Designing an antibody Fv against bacterial LysW

The starting design is an antibody Fv, with a heavy chain (HC) and a light chain (LC), set against the strands and loops of the lysine biosynthesis protein LysW.

Target: MQVQNPNPMTQSVPSEQCPLCAQPVPGGNRIVGEVLSCDGCSAELEVVGINPLRLEEAPEVEEDWGE

Starting design: VH: EVQLVQSGAEVKKPGSSVKVSCKASGGISRILAVSWVRQAPGQGLEWMGVINVYLGLADYAQKFQGRVTITADESTSTAYMELSSLRSEDTAVYYCARAHYYGGVYYIVYWGQGTLVTVSS VL: NFMLTQPHSVSESPGKTVTISCTRSSGSFDDDNVQWYQQRPGSAPTTVIYREGKRPSGVPDRFSGSIDSSSNSASLTISGLKTEDEADYYCQSDDIERSVMVFGGGTKLTVL

The predicted pose of the binder on its target:
């Protein structure tokens, strides 16, 4: 199990645009389910696909507190 | 409303295998990464492994290497955990959980309801 | 690899404040690398704090989390305690180099 270096589930991909502000989001080693911050608008983005890199605004983490 | 719905309780004999399913429903459109955690009666939480559903790649805790297989079916938004060569010590509630990844860290955002697996002769 | 140590139990009266500690045995906590889960009796865990101090939407703001680097300890603080807060609480941190989740042993909170 021990992997000395990068998470073996990552894949290297080119940059893509933020879906909210169009600022480039750097490529590199990405994994589906990863949360990133956009340098342009500070939105949290979720990686929902690789090849090509697809980004969506990360859903708000919710808890159904007693409801 | 986000839900992870797991298959029902099972009673198994030592030496057999169990396969627990975990289906996303409600407010999430797909499972992207699923972690599995178990809890023996009266005990704490124990991580078993994770699968990246998009890549179909799994990583396992060292304790379970060779006995656990985690798989997923993206088209049905369902993950599976199979544990083989069961022993009485494997009696536990098995949880699936949706995980996110940030800054090199997996963390759990939503938990399934749990599946009790009882191993007894 | 490291272990996370929590007190076995804590108790406090309704309306008061309690802090549950989580101490890492070796190495330092990374920034944003502590989660807290609540497990009410007979129920699955739920996430109450993630990435050190973030709350899921819907979790009351009386729940807060922090890391104290000098003591290598994380804390869950619950103010304005309610009887519904009676539960087991688990801290968790990721061993980034080994790609594994590490859970604390859990703390039973009693609200008396």

All structures and outcomes here are computed rather than measured, so real binding may differ. Numbering is sequential along each chain, and binder residues are marked HC or LC.

The HC loops cover target Ile31 to Val35, with HC Tyr101 pairing backbone to backbone with that stretch. The LC holds the target's tail, Glu60 to Trp65, and surrounds Trp65 with framework residues. Salt bridges join HC Arg98 to target Glu46 and LC Arg51 to target Glu44. Each mutant is compared with the reference, the best design so far.

1. HC His100 rests against target Val35. If the binder carried HC histidine 100 to glutamine, would its binding get stronger? Yes, it is predicted to, and this mutant becomes the reference. Glutamine touches the same valine, so the contacts do not explain the gain.

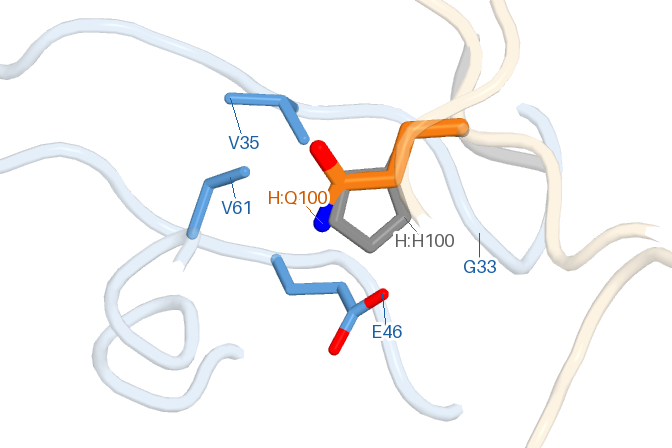
HC histidine 100 to glutamine near target Gly33, Val35, Glu46 and Val61, with the old side chain gray, the new one orange and target residues blue. These views use one predicted model apiece and draw its polar contacts as dashes; some don't hold up in repeat predictions, and the text doesn't count them.

2. HC Tyr101 lies against target Ile31 and Glu34, and LC Pro56 against target Val61 and Glu62. Does changing HC tyrosine 101 to phenylalanine and LC proline 56 to alanine hurt binding? Yes, predicted binding suffers, and the reference stays. Both new residues keep those partners, but the pose shifts: LC Thr47 meets target Val61, while LC Gln38 and LC Val48 leave target Trp65. Either the lost hydroxyl or the lost rigidity of proline could be responsible.

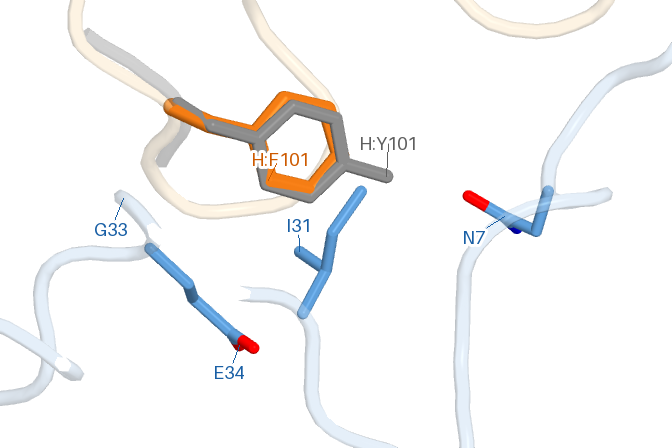
HC tyrosine 101 to phenylalanine, with target Asn7, Ile31, Gly33 and Glu34.

3. HC Tyr110 hydrogen-bonds to the target backbone at Glu60 and Glu62. Does HC tyrosine 110 to tryptophan compromise binding relative to the reference? No, it is predicted to roughly match the reference, which is kept. Tryptophan gives up those bonds and leans on target Pro59, so ring packing may offset the loss.

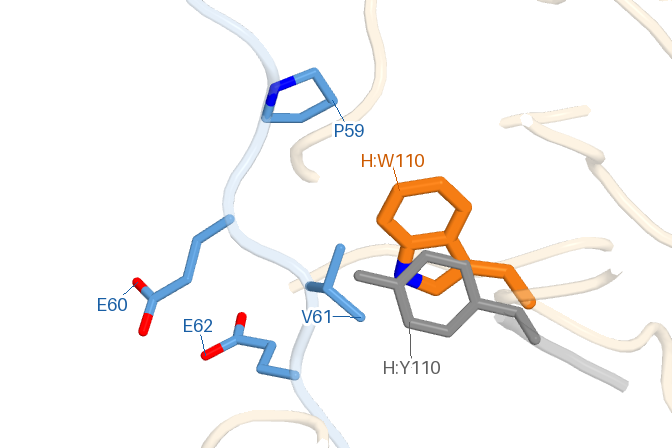
HC tyrosine 110 to tryptophan beside target Pro59 to Glu62.

4. LC Glu97 and LC Arg98 have no lasting contact with the target. Should LC glutamate 97 to leucine with LC arginine 98 to threonine be avoided? Not necessarily; the pair is computed to be neutral and is not carried forward. The leucine only grazes target Gln4, the threonine finds no partner, and LC Pro56 gains contact with target Glu63. These positions seem too peripheral to matter much.

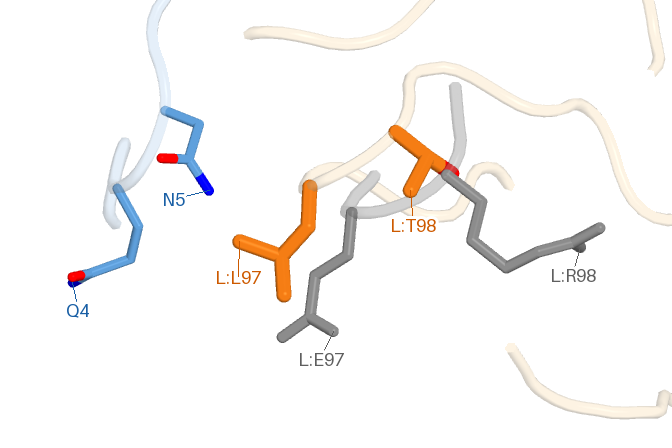
LC glutamate 97 to leucine and LC arginine 98 to threonine, with target Gln4 and Asn5.

5. HC Arg30 just brushes target Val48, and HC Leu57 sits against target Met9. Does HC arginine 30 to glutamate with HC leucine 57 to aspartate affect binding? It seems to: modelled binding weakens, and the reference stands. Neither new residue holds the target, though LC Pro56 again reaches target Glu63. Losing the hydrophobic contact with methionine and adding negative charge near an acidic target are both plausible causes.

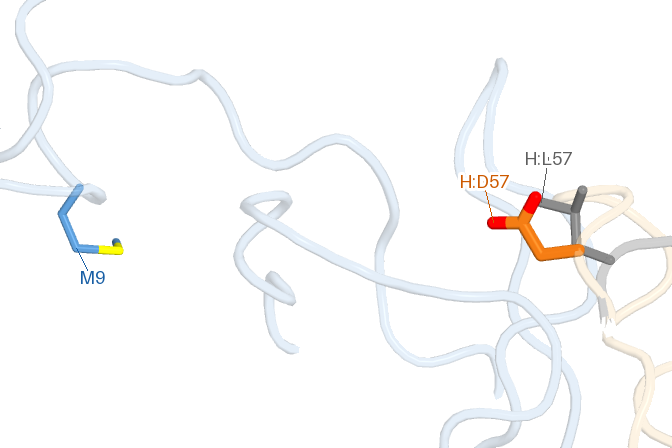
HC leucine 57 to aspartate beside target Met9.

6. HC Leu32 touches target Val32, Gly33 and Glu46, while LC Val100 has no steady target partner. Would HC leucine 32 to proline with LC valine 100 to serine strengthen binding? Yes, stronger binding is predicted, and both enter the reference. Proline sits on target Ile31 and Gly33, and the serine stays off the interface. The salt bridge to target Glu46 passes from HC Arg98 to HC Arg30, HC Tyr102 hydrogen-bonds to target Ser37, and HC Gln100 leaves target Val35. Proline may settle the loop into a useful shape, although the serine could contribute indirectly.

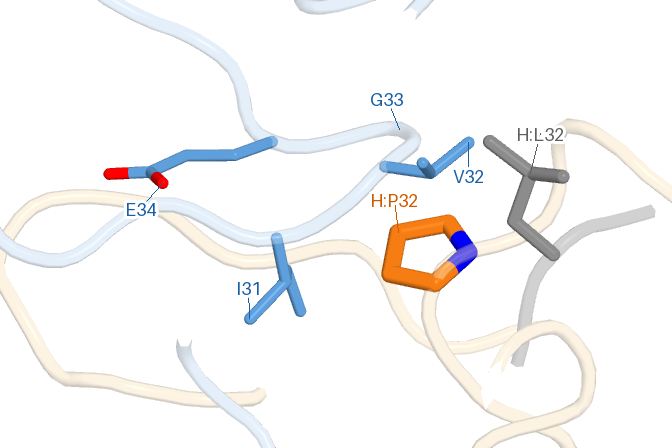
HC leucine 32 to proline near target Ile31 to Glu34, with the old binder laid onto the new pose.

7. HC Ile31 lightly touches target Val32, as HC Ala58 does target Met9. Does HC isoleucine 31 to valine with HC alanine 58 to isoleucine hurt binding? Yes, predicted binding falls sharply, and neither is kept. The mutant cannot be placed reliably on the target, so its contacts offer no explanation. The changes in size may disturb how the binder's own loops pack.

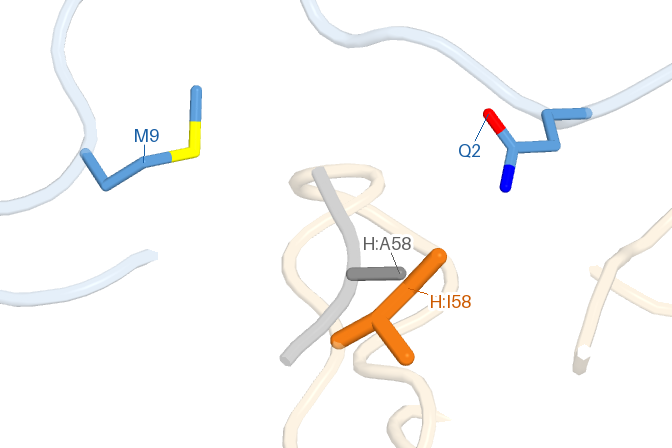
HC alanine 58 to isoleucine, with target Gln2 and Met9.

8. HC Pro32 rests on target Ile31 and Gly33, and HC Tyr110 hydrogen-bonds to the backbone of target Glu62. Does HC proline 32 to leucine with HC tyrosine 110 to lysine compromise binding? Yes, severely in the prediction, so the reference holds. Leucine recovers its earlier partners and lysine forms a salt bridge with target Glu62, but the pose shifts. HC Asn52, HC Tyr102 and HC Tyr106 lose target Met9, Ser37 and Ile31, respectively. Contacts gained apparently fail to repay this rearrangement, which either substitution might cause.

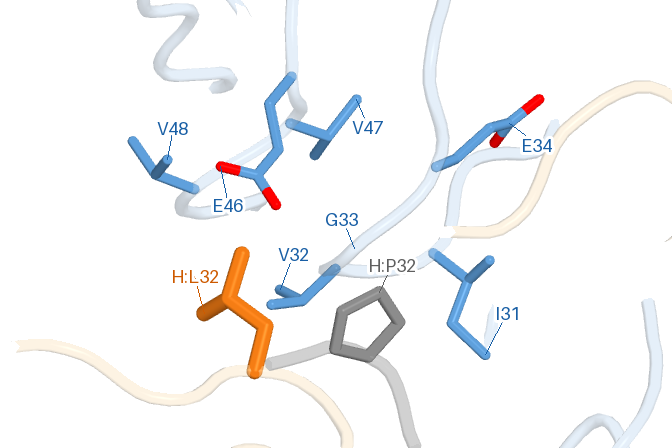
HC proline 32 to leucine, with target Ile31 to Glu34 and Glu46 to Val48.

9. HC Arg30 now forms salt bridges with target Glu46 and Glu56 and lies against target Val48. Should HC arginine 30 to threonine be avoided? Yes, binding is expected to drop, and the arginine stays. Threonine makes no lasting contact, and HC Tyr106 loses target Ile31. A short, neutral side chain probably cannot replace a long, positive one at this acidic patch.

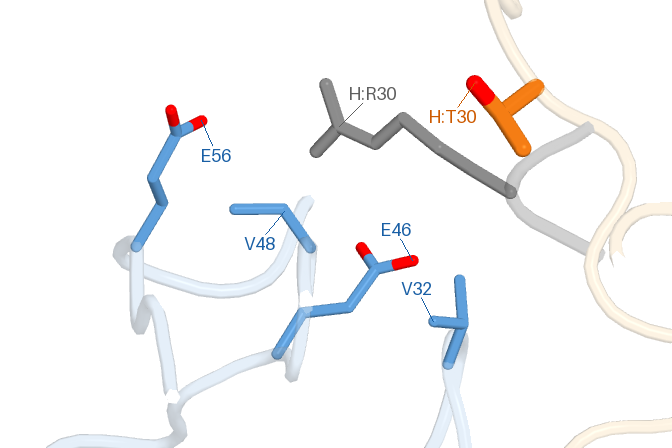
HC arginine 30 to threonine, with target Val32, Glu46, Val48 and Glu56.

10. HC Arg30 holds those same glutamates, and HC Leu55 touches target Met9. Does HC arginine 30 to lysine with HC leucine 55 to isoleucine affect binding? It seems to: computed binding weakens greatly, and the mutant is set aside. Lysine does not engage the target, and isoleucine moves to target Ile31. HC Asn52 also loses target Met9, and HC Tyr106 loses target Ile31. Positive charge alone may not replace arginine's reach and hydrogen bonding, though isoleucine's different branching could share the blame.

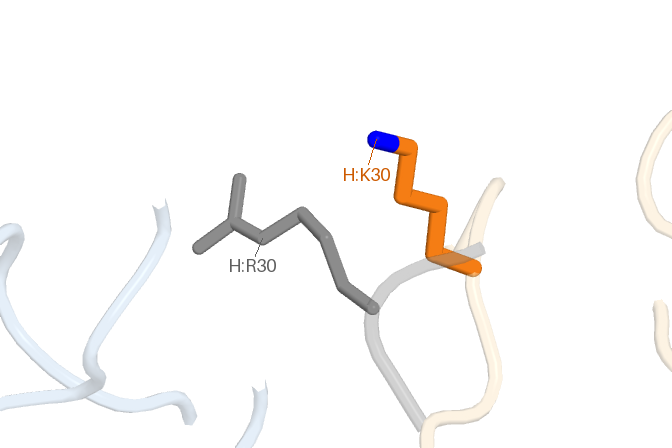
HC arginine 30 to lysine, with the old binder laid onto the new pose and no target residue close enough to draw.

11. HC Ala33 has no steady target contact, and HC Tyr54 leans on target Val32. If the binder carried HC alanine 33 to isoleucine and HC tyrosine 54 to valine, would it bind more strongly? Yes, predicted binding improves, making this the reference. Isoleucine reaches target Gly33, while valine keeps target Val32. That target valine also gains packing from HC Pro32 and a hydrogen bond to its backbone from HC Asn52, and HC Gln100 returns to target Val35. Some contacts go, including the salt bridge from HC Arg30 to target Glu56 and the bond from HC Tyr102 to target Ser37. Together the substitutions seem to fit this small nonpolar surface more closely.

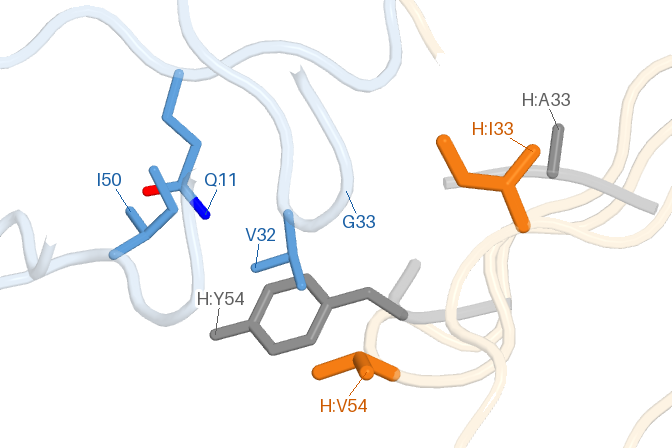
HC tyrosine 54 to valine and HC alanine 33 to isoleucine, with target Gln11, Val32, Gly33 and Ile50.

12. HC Ile28 makes no sustained contact with the target. Does HC isoleucine 28 to serine hurt binding? Yes, modelled binding is weaker, and the isoleucine is retained. Serine has no target partner either, so the contacts leave the loss unexplained. The larger hydrophobic side chain may support its own loop.

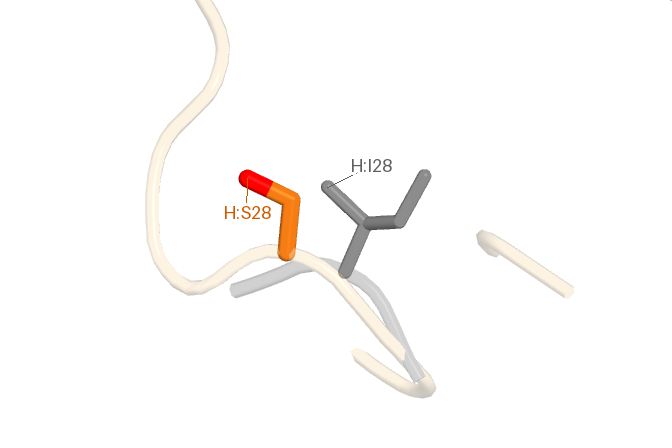
HC isoleucine 28 to serine, with no target residue near enough to show.

13. In the current reference, neither HC Ile28 nor HC Tyr110 steadily touches the target. Does HC isoleucine 28 to serine with HC tyrosine 110 to tryptophan compromise binding? Yes, the predicted loss is large, and the reference is unchanged. Serine remains free of the target, while tryptophan meets target Glu62. The drop exceeds that for serine alone, suggesting that tryptophan, neutral in an earlier design, carries a cost in this setting.

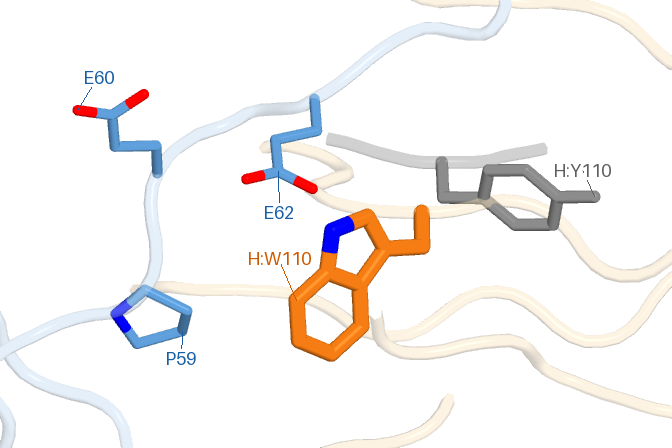
HC tyrosine 110 to tryptophan, with target Pro59, Glu60 and Glu62.

14. HC Tyr101 nestles against target Asn7, Ile31 and Glu34 and pairs with the backbone of target Val35, while HC Val109 touches target Val61. Should HC tyrosine 101 to lysine with HC valine 109 to alanine be avoided? Yes, expected binding drops steeply, and both are discarded. No dependable arrangement of the complex emerges. Removing an aromatic ring and trimming a hydrophobic side chain may loosen the hold on both strand and tail.

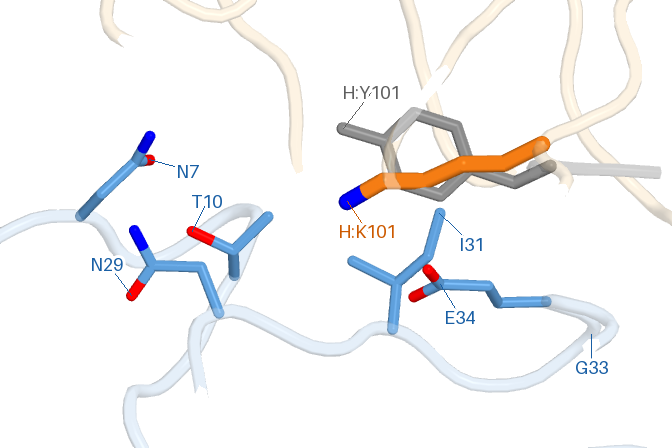
HC tyrosine 101 to lysine, with target Asn7, Thr10, Asn29, Ile31, Gly33 and Glu34.

15. HC Ile28 lies off the interface, whereas HC Tyr101 sits against target Asn7, Ile31 and Glu34. Does HC isoleucine 28 to serine with HC tyrosine 101 to lysine affect binding? It seems to: predicted binding is far weaker, and the reference remains. The binder's placement is again too uncertain to read contacts from. Serine is unfavorable alone, and losing the ring probably adds to its cost.

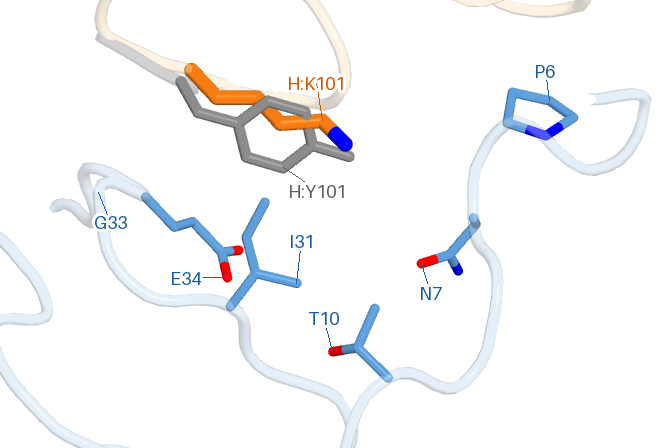
HC tyrosine 101 to lysine, with target Pro6, Asn7, Thr10, Ile31, Gly33 and Glu34.

16. HC Tyr101 has those same partners, and HC Tyr110 has no steady one. Would HC tyrosine 101 to lysine with HC tyrosine 110 to tryptophan make binding stronger? No, it is computed to weaken greatly instead, and neither is adopted. In a different pose, lysine retains target Ile31, Glu34 and Val35, adding a salt bridge to that glutamate and a hydrogen bond to the backbone of target Asn29. Tryptophan engages target Asp64 and Trp65. Attractive local contacts apparently cannot make up for the altered overall fit.

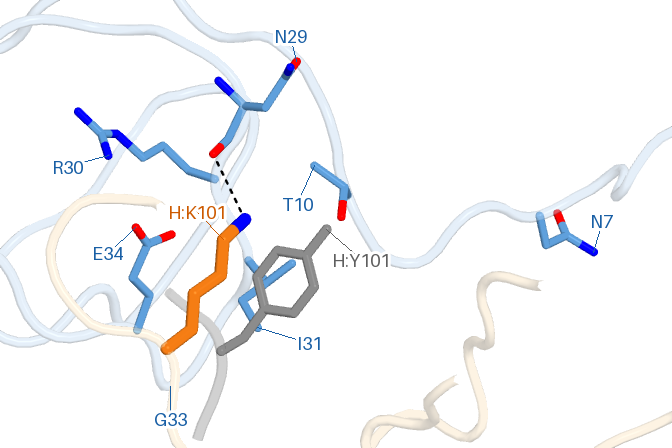
HC tyrosine 101 to lysine, with target Asn7, Thr10, Asn29 to Ile31, Gly33 and Glu34.

The best design overall is mutant 11, predicted to bind far better than the start, with moderate confidence in its interface. It differs from the start by HC Pro32, HC Ile33, HC Val54, HC Gln100 and LC Ser100.

Final design: VH: EVQLVQSGAEVKKPGSSVKVSCKASGGISRIPIVSWVRQAPGQGLEWMGVINVVLGLADYAQKFQGRVTITADESTSTAYMELSSLRSEDTAVYYCARAQYYGGVYYIVYWGQGTLVTVSS VL: NFMLTQPHSVSESPGKTVTISCTRSSGSFDDDNVQWYQQRPGSAPTTVIYREGKRPSGVPDRFSGSIDSSSNSASLTISGLKTEDEADYYCQSDDIERSSMVFGGGTKLTVL

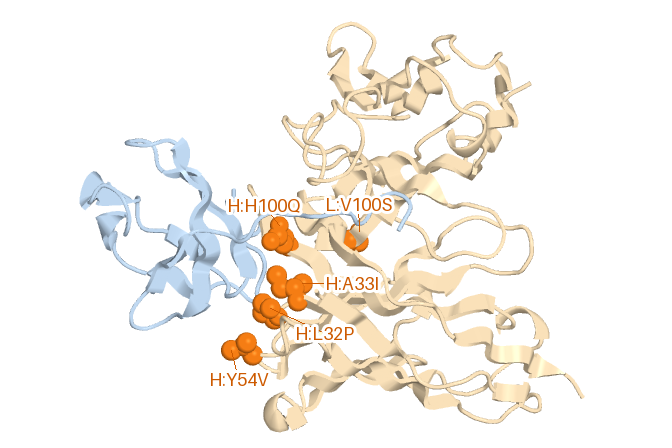
The whole final complex, with the target pale blue, the binder pale orange and side chains that differ from the start as orange spheres.

What does this target want from a binder? The predictions favor a close, largely nonpolar fit over target Ile31 to Val35. Proline at HC 32, isoleucine at HC 33 and valine at HC 54 supply it, although each arrives as part of a pair. HC Asn52 bonds to the backbone there, glutamine is preferred to histidine at HC 100, and tyrosine at HC 101 combines ring packing with backbone pairing. They also favor keeping hydrophobic HC Leu57 on target Met9 and positive LC Arg51 by target Glu44. Along the tail, HC Val109, LC Tyr50 and LC Pro56 cover target Val61, LC Ser57 provides hydrogen bonds, and a mostly hydrophobic LC framework pocket holds target Trp65.

The predictions disfavor serine at HC 28 and every tested mutant that replaces HC Arg30, even though neither position is among the final design's main contacts. They also go against all the pairs containing lysine at HC 101, the acidic pair at HC 30 and 57, and valine at HC 31 with isoleucine at HC 58. Keeping the overall fit appears to count for more than adding a salt bridge.